Client: What is the starting design, and how does it sit?

Consultant: It is a 93-residue minibinder against a bacterial GIY-YIG domain-containing protein. Every structure and effect here comes from comparing computer predictions, not from measurement.

Client: The target sequence is: MHYLYILQSQKDGDFYTGTTSDLKRRLKEHNAGNNFSTAPRRPFRLIYYEAYLLKQDAESREKYLKTSMGRRIIRKQLAHFLQSQTPKPKMGSERAKRTL

The starting binder is: QEEFEEALSGVVVDPEYDSEGGTDEFRFQYSGELTEEQQERFIEEAAERFPELKGIRFAILEERTLLQMFLKKPTPEEAKDVIRFMREVLGIQ

Consultant: The binder's third strand pairs with a target strand, with backbone hydrogen bonds from I56, F58 and I60 to target A51, Y49 and I47. Its first helix lays I43 against target M1, Y49 and A51. Binder E40, R57 and E20 form salt bridges with target K24, E50 and R61, respectively.

Client: What does the first trial do, with E40→D in the first helix and I56→M, R57→V and F58→A in the third strand?

Consultant: Computed binding goes down sharply, and no reliable placement emerges. The mutations remove R57's charge and F58's ring against target Y49, and shorten the acid reaching K24. Any could matter, but their effects are inseparable here. The start remains the parent, the design that further mutations build on.

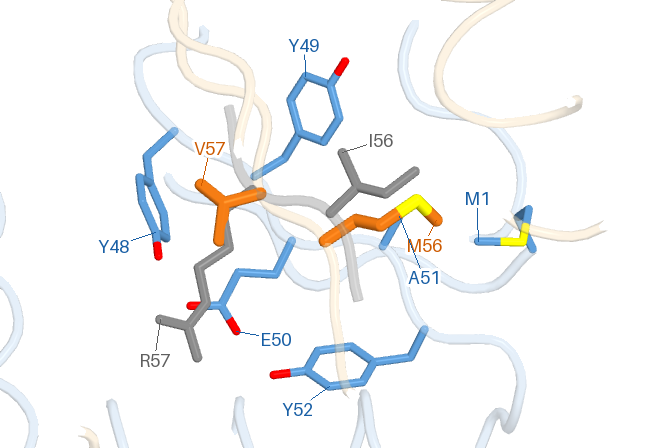
R57→V and I56→M near target Y48 through Y52 and M1, with old side chains gray, new ones orange and target residues blue. In every panel, a dashed line is a polar contact in that particular model; the text counts only contacts that most of the models share.

Client: What about A47→F, in the first helix?

Consultant: Computed binding goes up. Alanine only grazes target L53, while phenylalanine rests against M1, A51, Y52 and L53. Covering this largely nonpolar patch probably outweighs the loss of binder I43's contact with target Y49. F47 is carried forward.

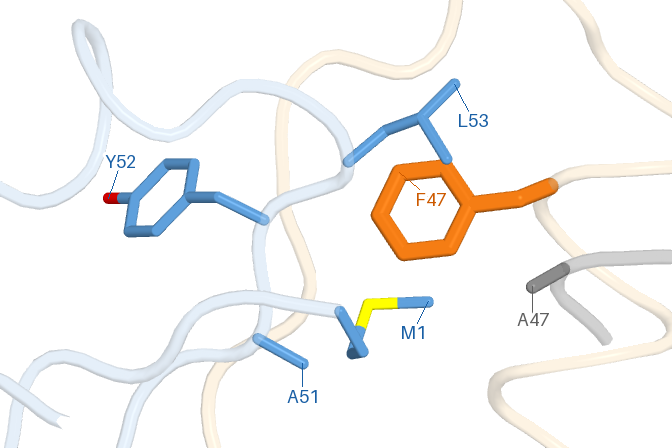
A47→F beside target M1, A51, Y52 and L53.

Client: And Q39→L, I60→E, L61→M and L66→W together?

Consultant: The set is computed to be unfavorable, so the parent stands. The binder moves, and W66 in the fourth strand joins M61 against target F81. However, L39 cannot make glutamine's hydrogen bond to target Y49, and E60 keeps the strand pairing but loses contact with that tyrosine. Weaker engagement of Y49 is a plausible cause.

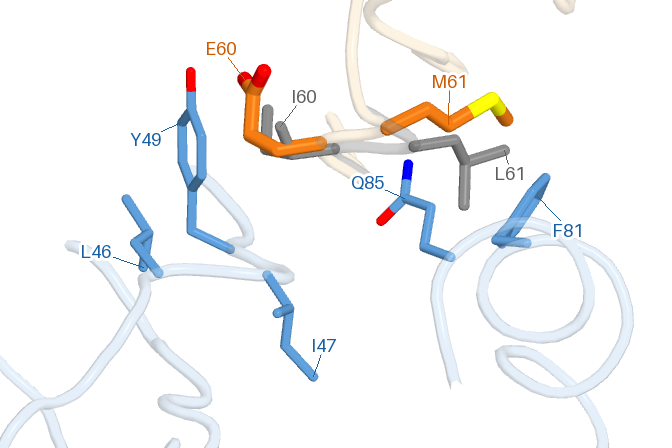
I60→E and L61→M with target L46, I47, Y49, F81 and Q85.

Client: How does G55→S fare, in the loop before the third strand?

Consultant: It is computed to be favorable and joins the parent. Glycine merely brushes target A51 and Y52, whereas serine settles against Y52. A small side chain may add contact while making the loop less floppy.

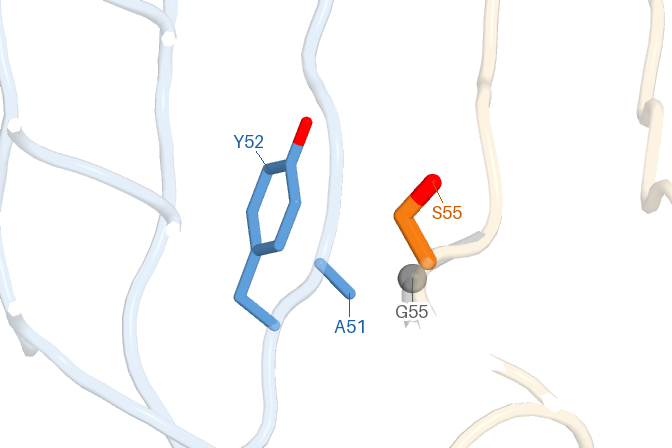
G55→S beside target A51 and Y52.

Client: What follows from E20→Q, F47→Y, K54→R and R57→E?

Consultant: Computed binding goes down, and all are discarded. Q20 loses the salt bridge to target R61. E57 hydrogen-bonds to target Y48 but sets a negative charge beside E50, formerly arginine's partner. Y47 gains a hydrogen bond to target A51's backbone and loses Y52, which R54 only skims. The broken charge pairs are likely suspects, though neither is isolated.

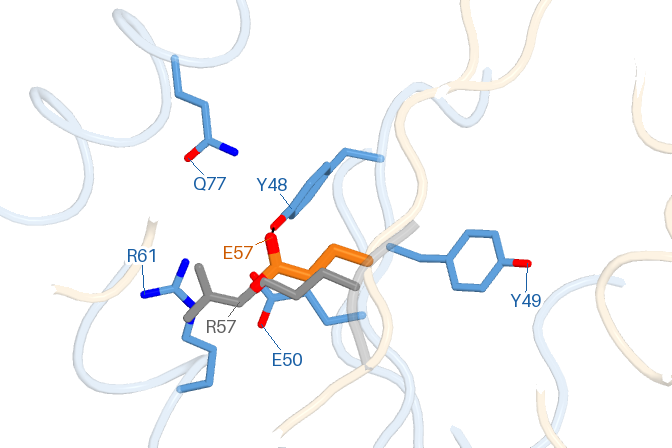
R57→E among target Y48, Y49, E50, R61 and Q77.

Client: And the trial combining D24→S, F47→A, S55→M and P76→R?

Consultant: Computed binding holds about level, so the parent stays. A47 gives up most of the ring's contacts, and binder E36 loses its salt bridge to target K24. In the altered pose, M55 reaches target E50 as well as Y52, and R57 hydrogen-bonds to target Y48, so gains may offset losses. Positions 24 and 76 make no lasting contact.

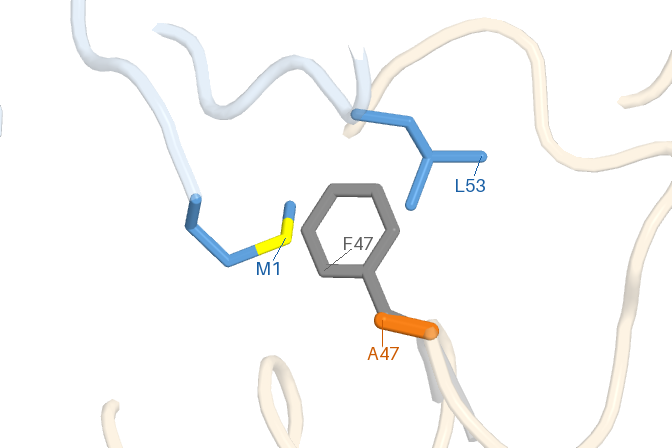
F47→A near target M1 and L53, with the old binder laid onto the new pose.

Client: What happens with K54→A, in the loop?

Consultant: Computed binding goes down steeply, and the lysine is retained. It only grazes target A51 and Y52, and alanine still grazes Y52, so the contacts do not explain a drop this large.

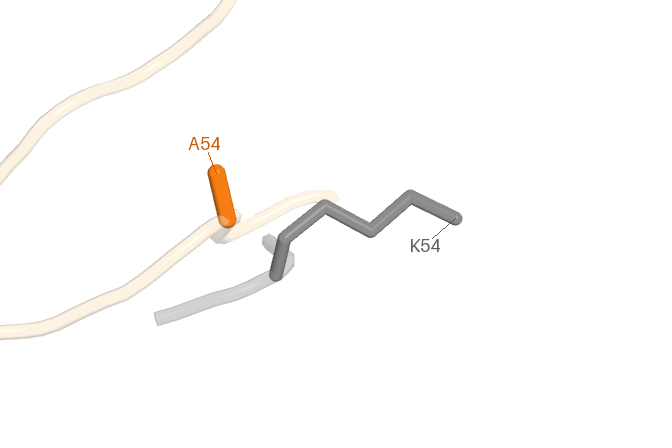
K54→A, with no target residue close enough to draw.

Client: What about I56→K, in the third strand?

Consultant: This is computed to be strongly unfavorable and is dropped. Isoleucine's backbone bonds to target A51, but with lysine there is no trustworthy pose. A charged, flexible side chain may support the strand poorly.

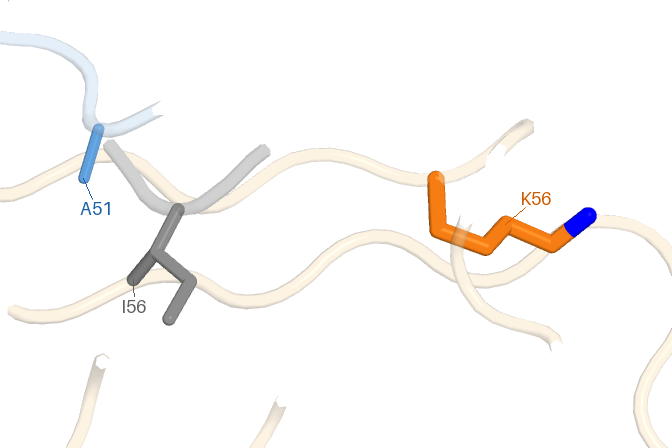
I56→K near target A51, with the variant laid onto the earlier design's pose.

Client: And Y17→D, in an early loop?

Consultant: Computed binding goes up, and D17 enters the parent. Tyrosine lightly touches target Q77 and aspartate has no persistent partner, so the contacts leave the gain unexplained.

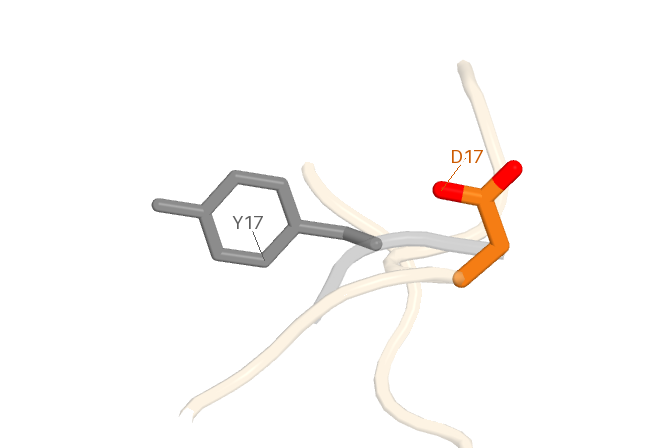
Y17→D, with the old binder laid onto the new pose and no target residue close enough to draw.

Client: How about I56→V?

Consultant: Computed binding is essentially unchanged, and isoleucine stays. The binder shifts but keeps the backbone bond to target A51. Given the lysine result, this position seems to suit a nonpolar, beta-branched residue, the kind that strands favor.

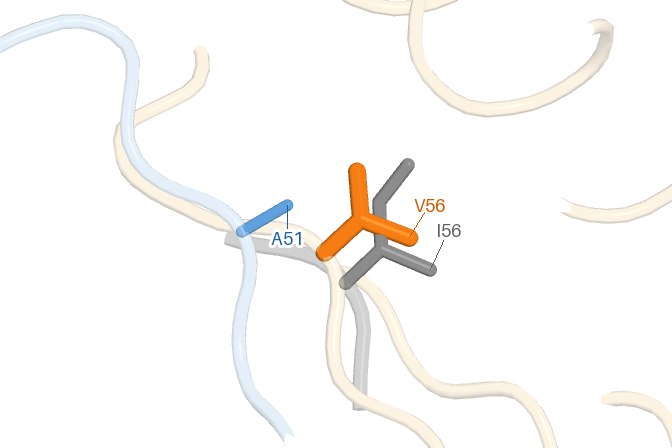
I56→V beside target A51.

Client: What of E45→L in the first helix, with L61→G, E63→D and R64→E in the loop after the third strand?

Consultant: The combination is computed to be favorable, and all are carried forward. G61 gives up leucine's firm contact with target L82 and Q85. E64 lies against Q85 with a backbone hydrogen bond, where arginine only brushed it. D63 skims target Q85 and P87, and L45 has no regular partner. As the binder resettles, E40 regains its bridge to target K24, and I43 its contact with Y49. Glycine may let the loop rearrange, but no single mutation can be credited.

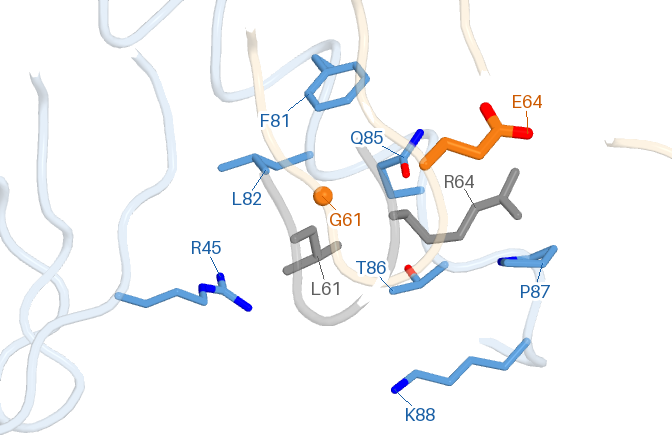
L61→G and R64→E near target F81, L82, Q85, T86 and P87.

Client: What does F85→L do, in the binder's second helix?

Consultant: It leaves computed binding about the same and is not kept. The pose moves, but neither side chain makes sustained contact with the target.

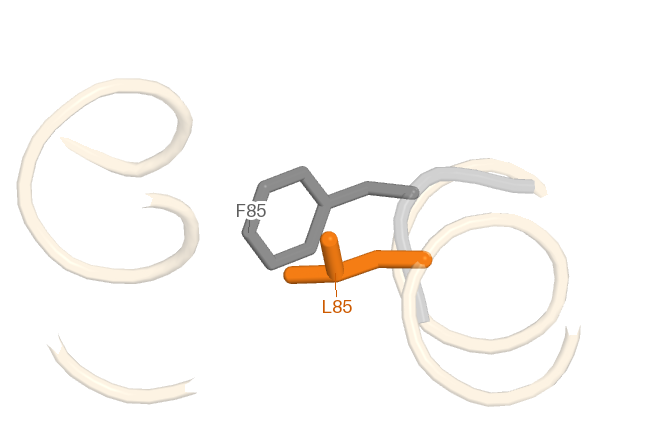
F85→L, with no target residue close enough to draw.

Client: And I43→V, in the first helix?

Consultant: The mutation is computed to be roughly neutral, so the parent stands. With some repositioning, the shorter valine loses target Y49 but still meets M1 and A51, which apparently suffices.

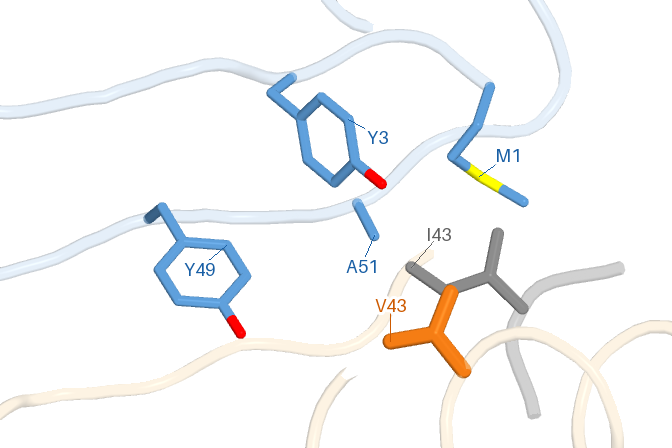
I43→V among target M1, Y3, Y49 and A51.

Client: What about D81→E, in the second helix?

Consultant: Computed binding hardly changes, and aspartate stays. The pose adjusts, but the charge is conserved and neither acid consistently reaches the target.

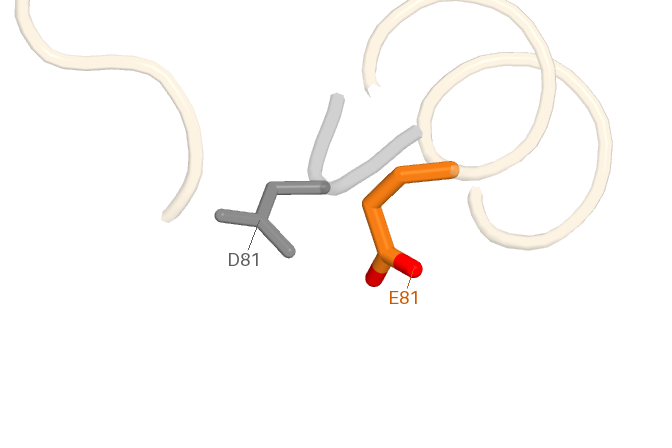
D81→E, with no target residue close enough to draw.

Client: How does F58→L fare, in the third strand?

Consultant: Computed binding goes down, so phenylalanine remains. In a shifted pose, leucine keeps both the backbone bond and the side-chain contact with target Y49. The broad aromatic ring presumably fits that tyrosine better.

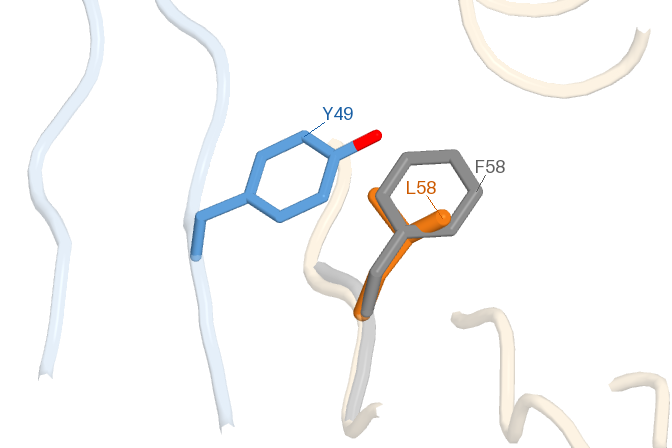
F58→L beside target Y49.

Client: And I43→W?

Consultant: It is computed to be unfavorable and is set aside. Tryptophan trades target Y49 for Y3, and binder I60 gains a backbone hydrogen bond to target R45. Meanwhile E40 loses target K24 and F47 loses Y52. Since valine also gives up Y49 without penalty, bulk disturbing the neighbors is the likelier cause.

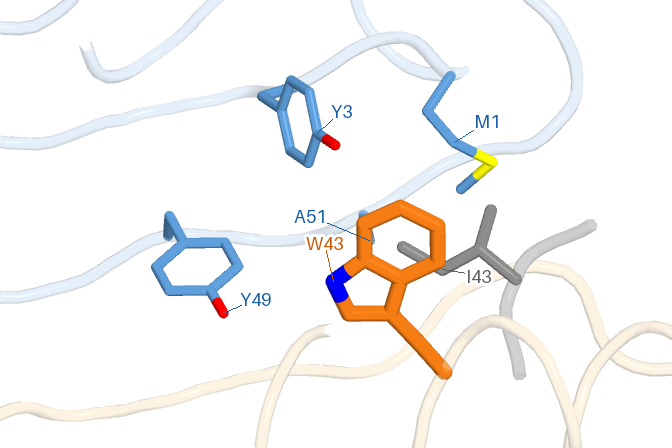
I43→W among target M1, Y3, Y49 and A51.

Client: Which design comes out best overall?

Consultant: The one carrying Y17→D, E45→L, A47→F, G55→S, L61→G, E63→D and R64→E. Its computed binding is far above the start's, and its interface is predicted with confidence.

Its sequence is: QEEFEEALSGVVVDPEDDSEGGTDEFRFQYSGELTEEQQERFIELAFERFPELKSIRFAIGEDETLLQMFLKKPTPEEAKDVIRFMREVLGIQ

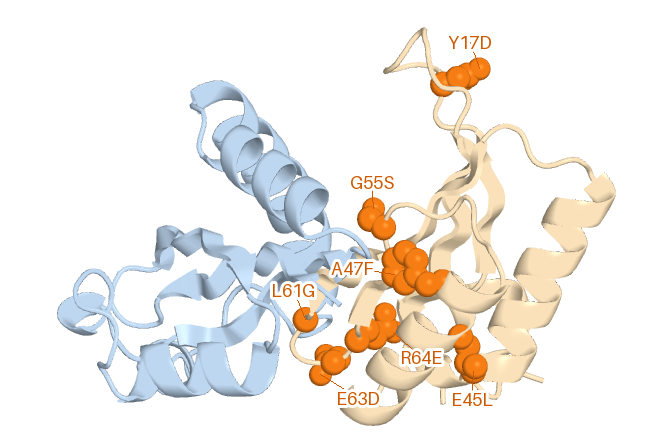
The final complex, with the target pale blue, the binder pale orange and side chains that differ from the start as orange spheres.

Client: So what does this target want from a binder?

Consultant: The predictions favor a strand that pairs with target I47, Y49 and A51, with isoleucine or valine at binder position 56 and phenylalanine at 58. Beside it, they favor a medium-sized nonpolar residue at 43, phenylalanine at 47 over the target's M1, A51, Y52 and L53 patch, and serine over glycine at 55. They also favor keeping K54 and D17, for reasons the contacts do not reveal.

The best model also has binder E36 and E40 pairing with target K24, Q39 bonding to Y49, R57 pairing with E50, E64 meeting Q85, and A59 and L66 against F81. None of these is tested alone.

The predictions argue against lysine at 56, alanine at 54, leucine at 58 and tryptophan at 43. More tentatively, they discourage an acid facing target E50 and the loss of contacts around target Y49.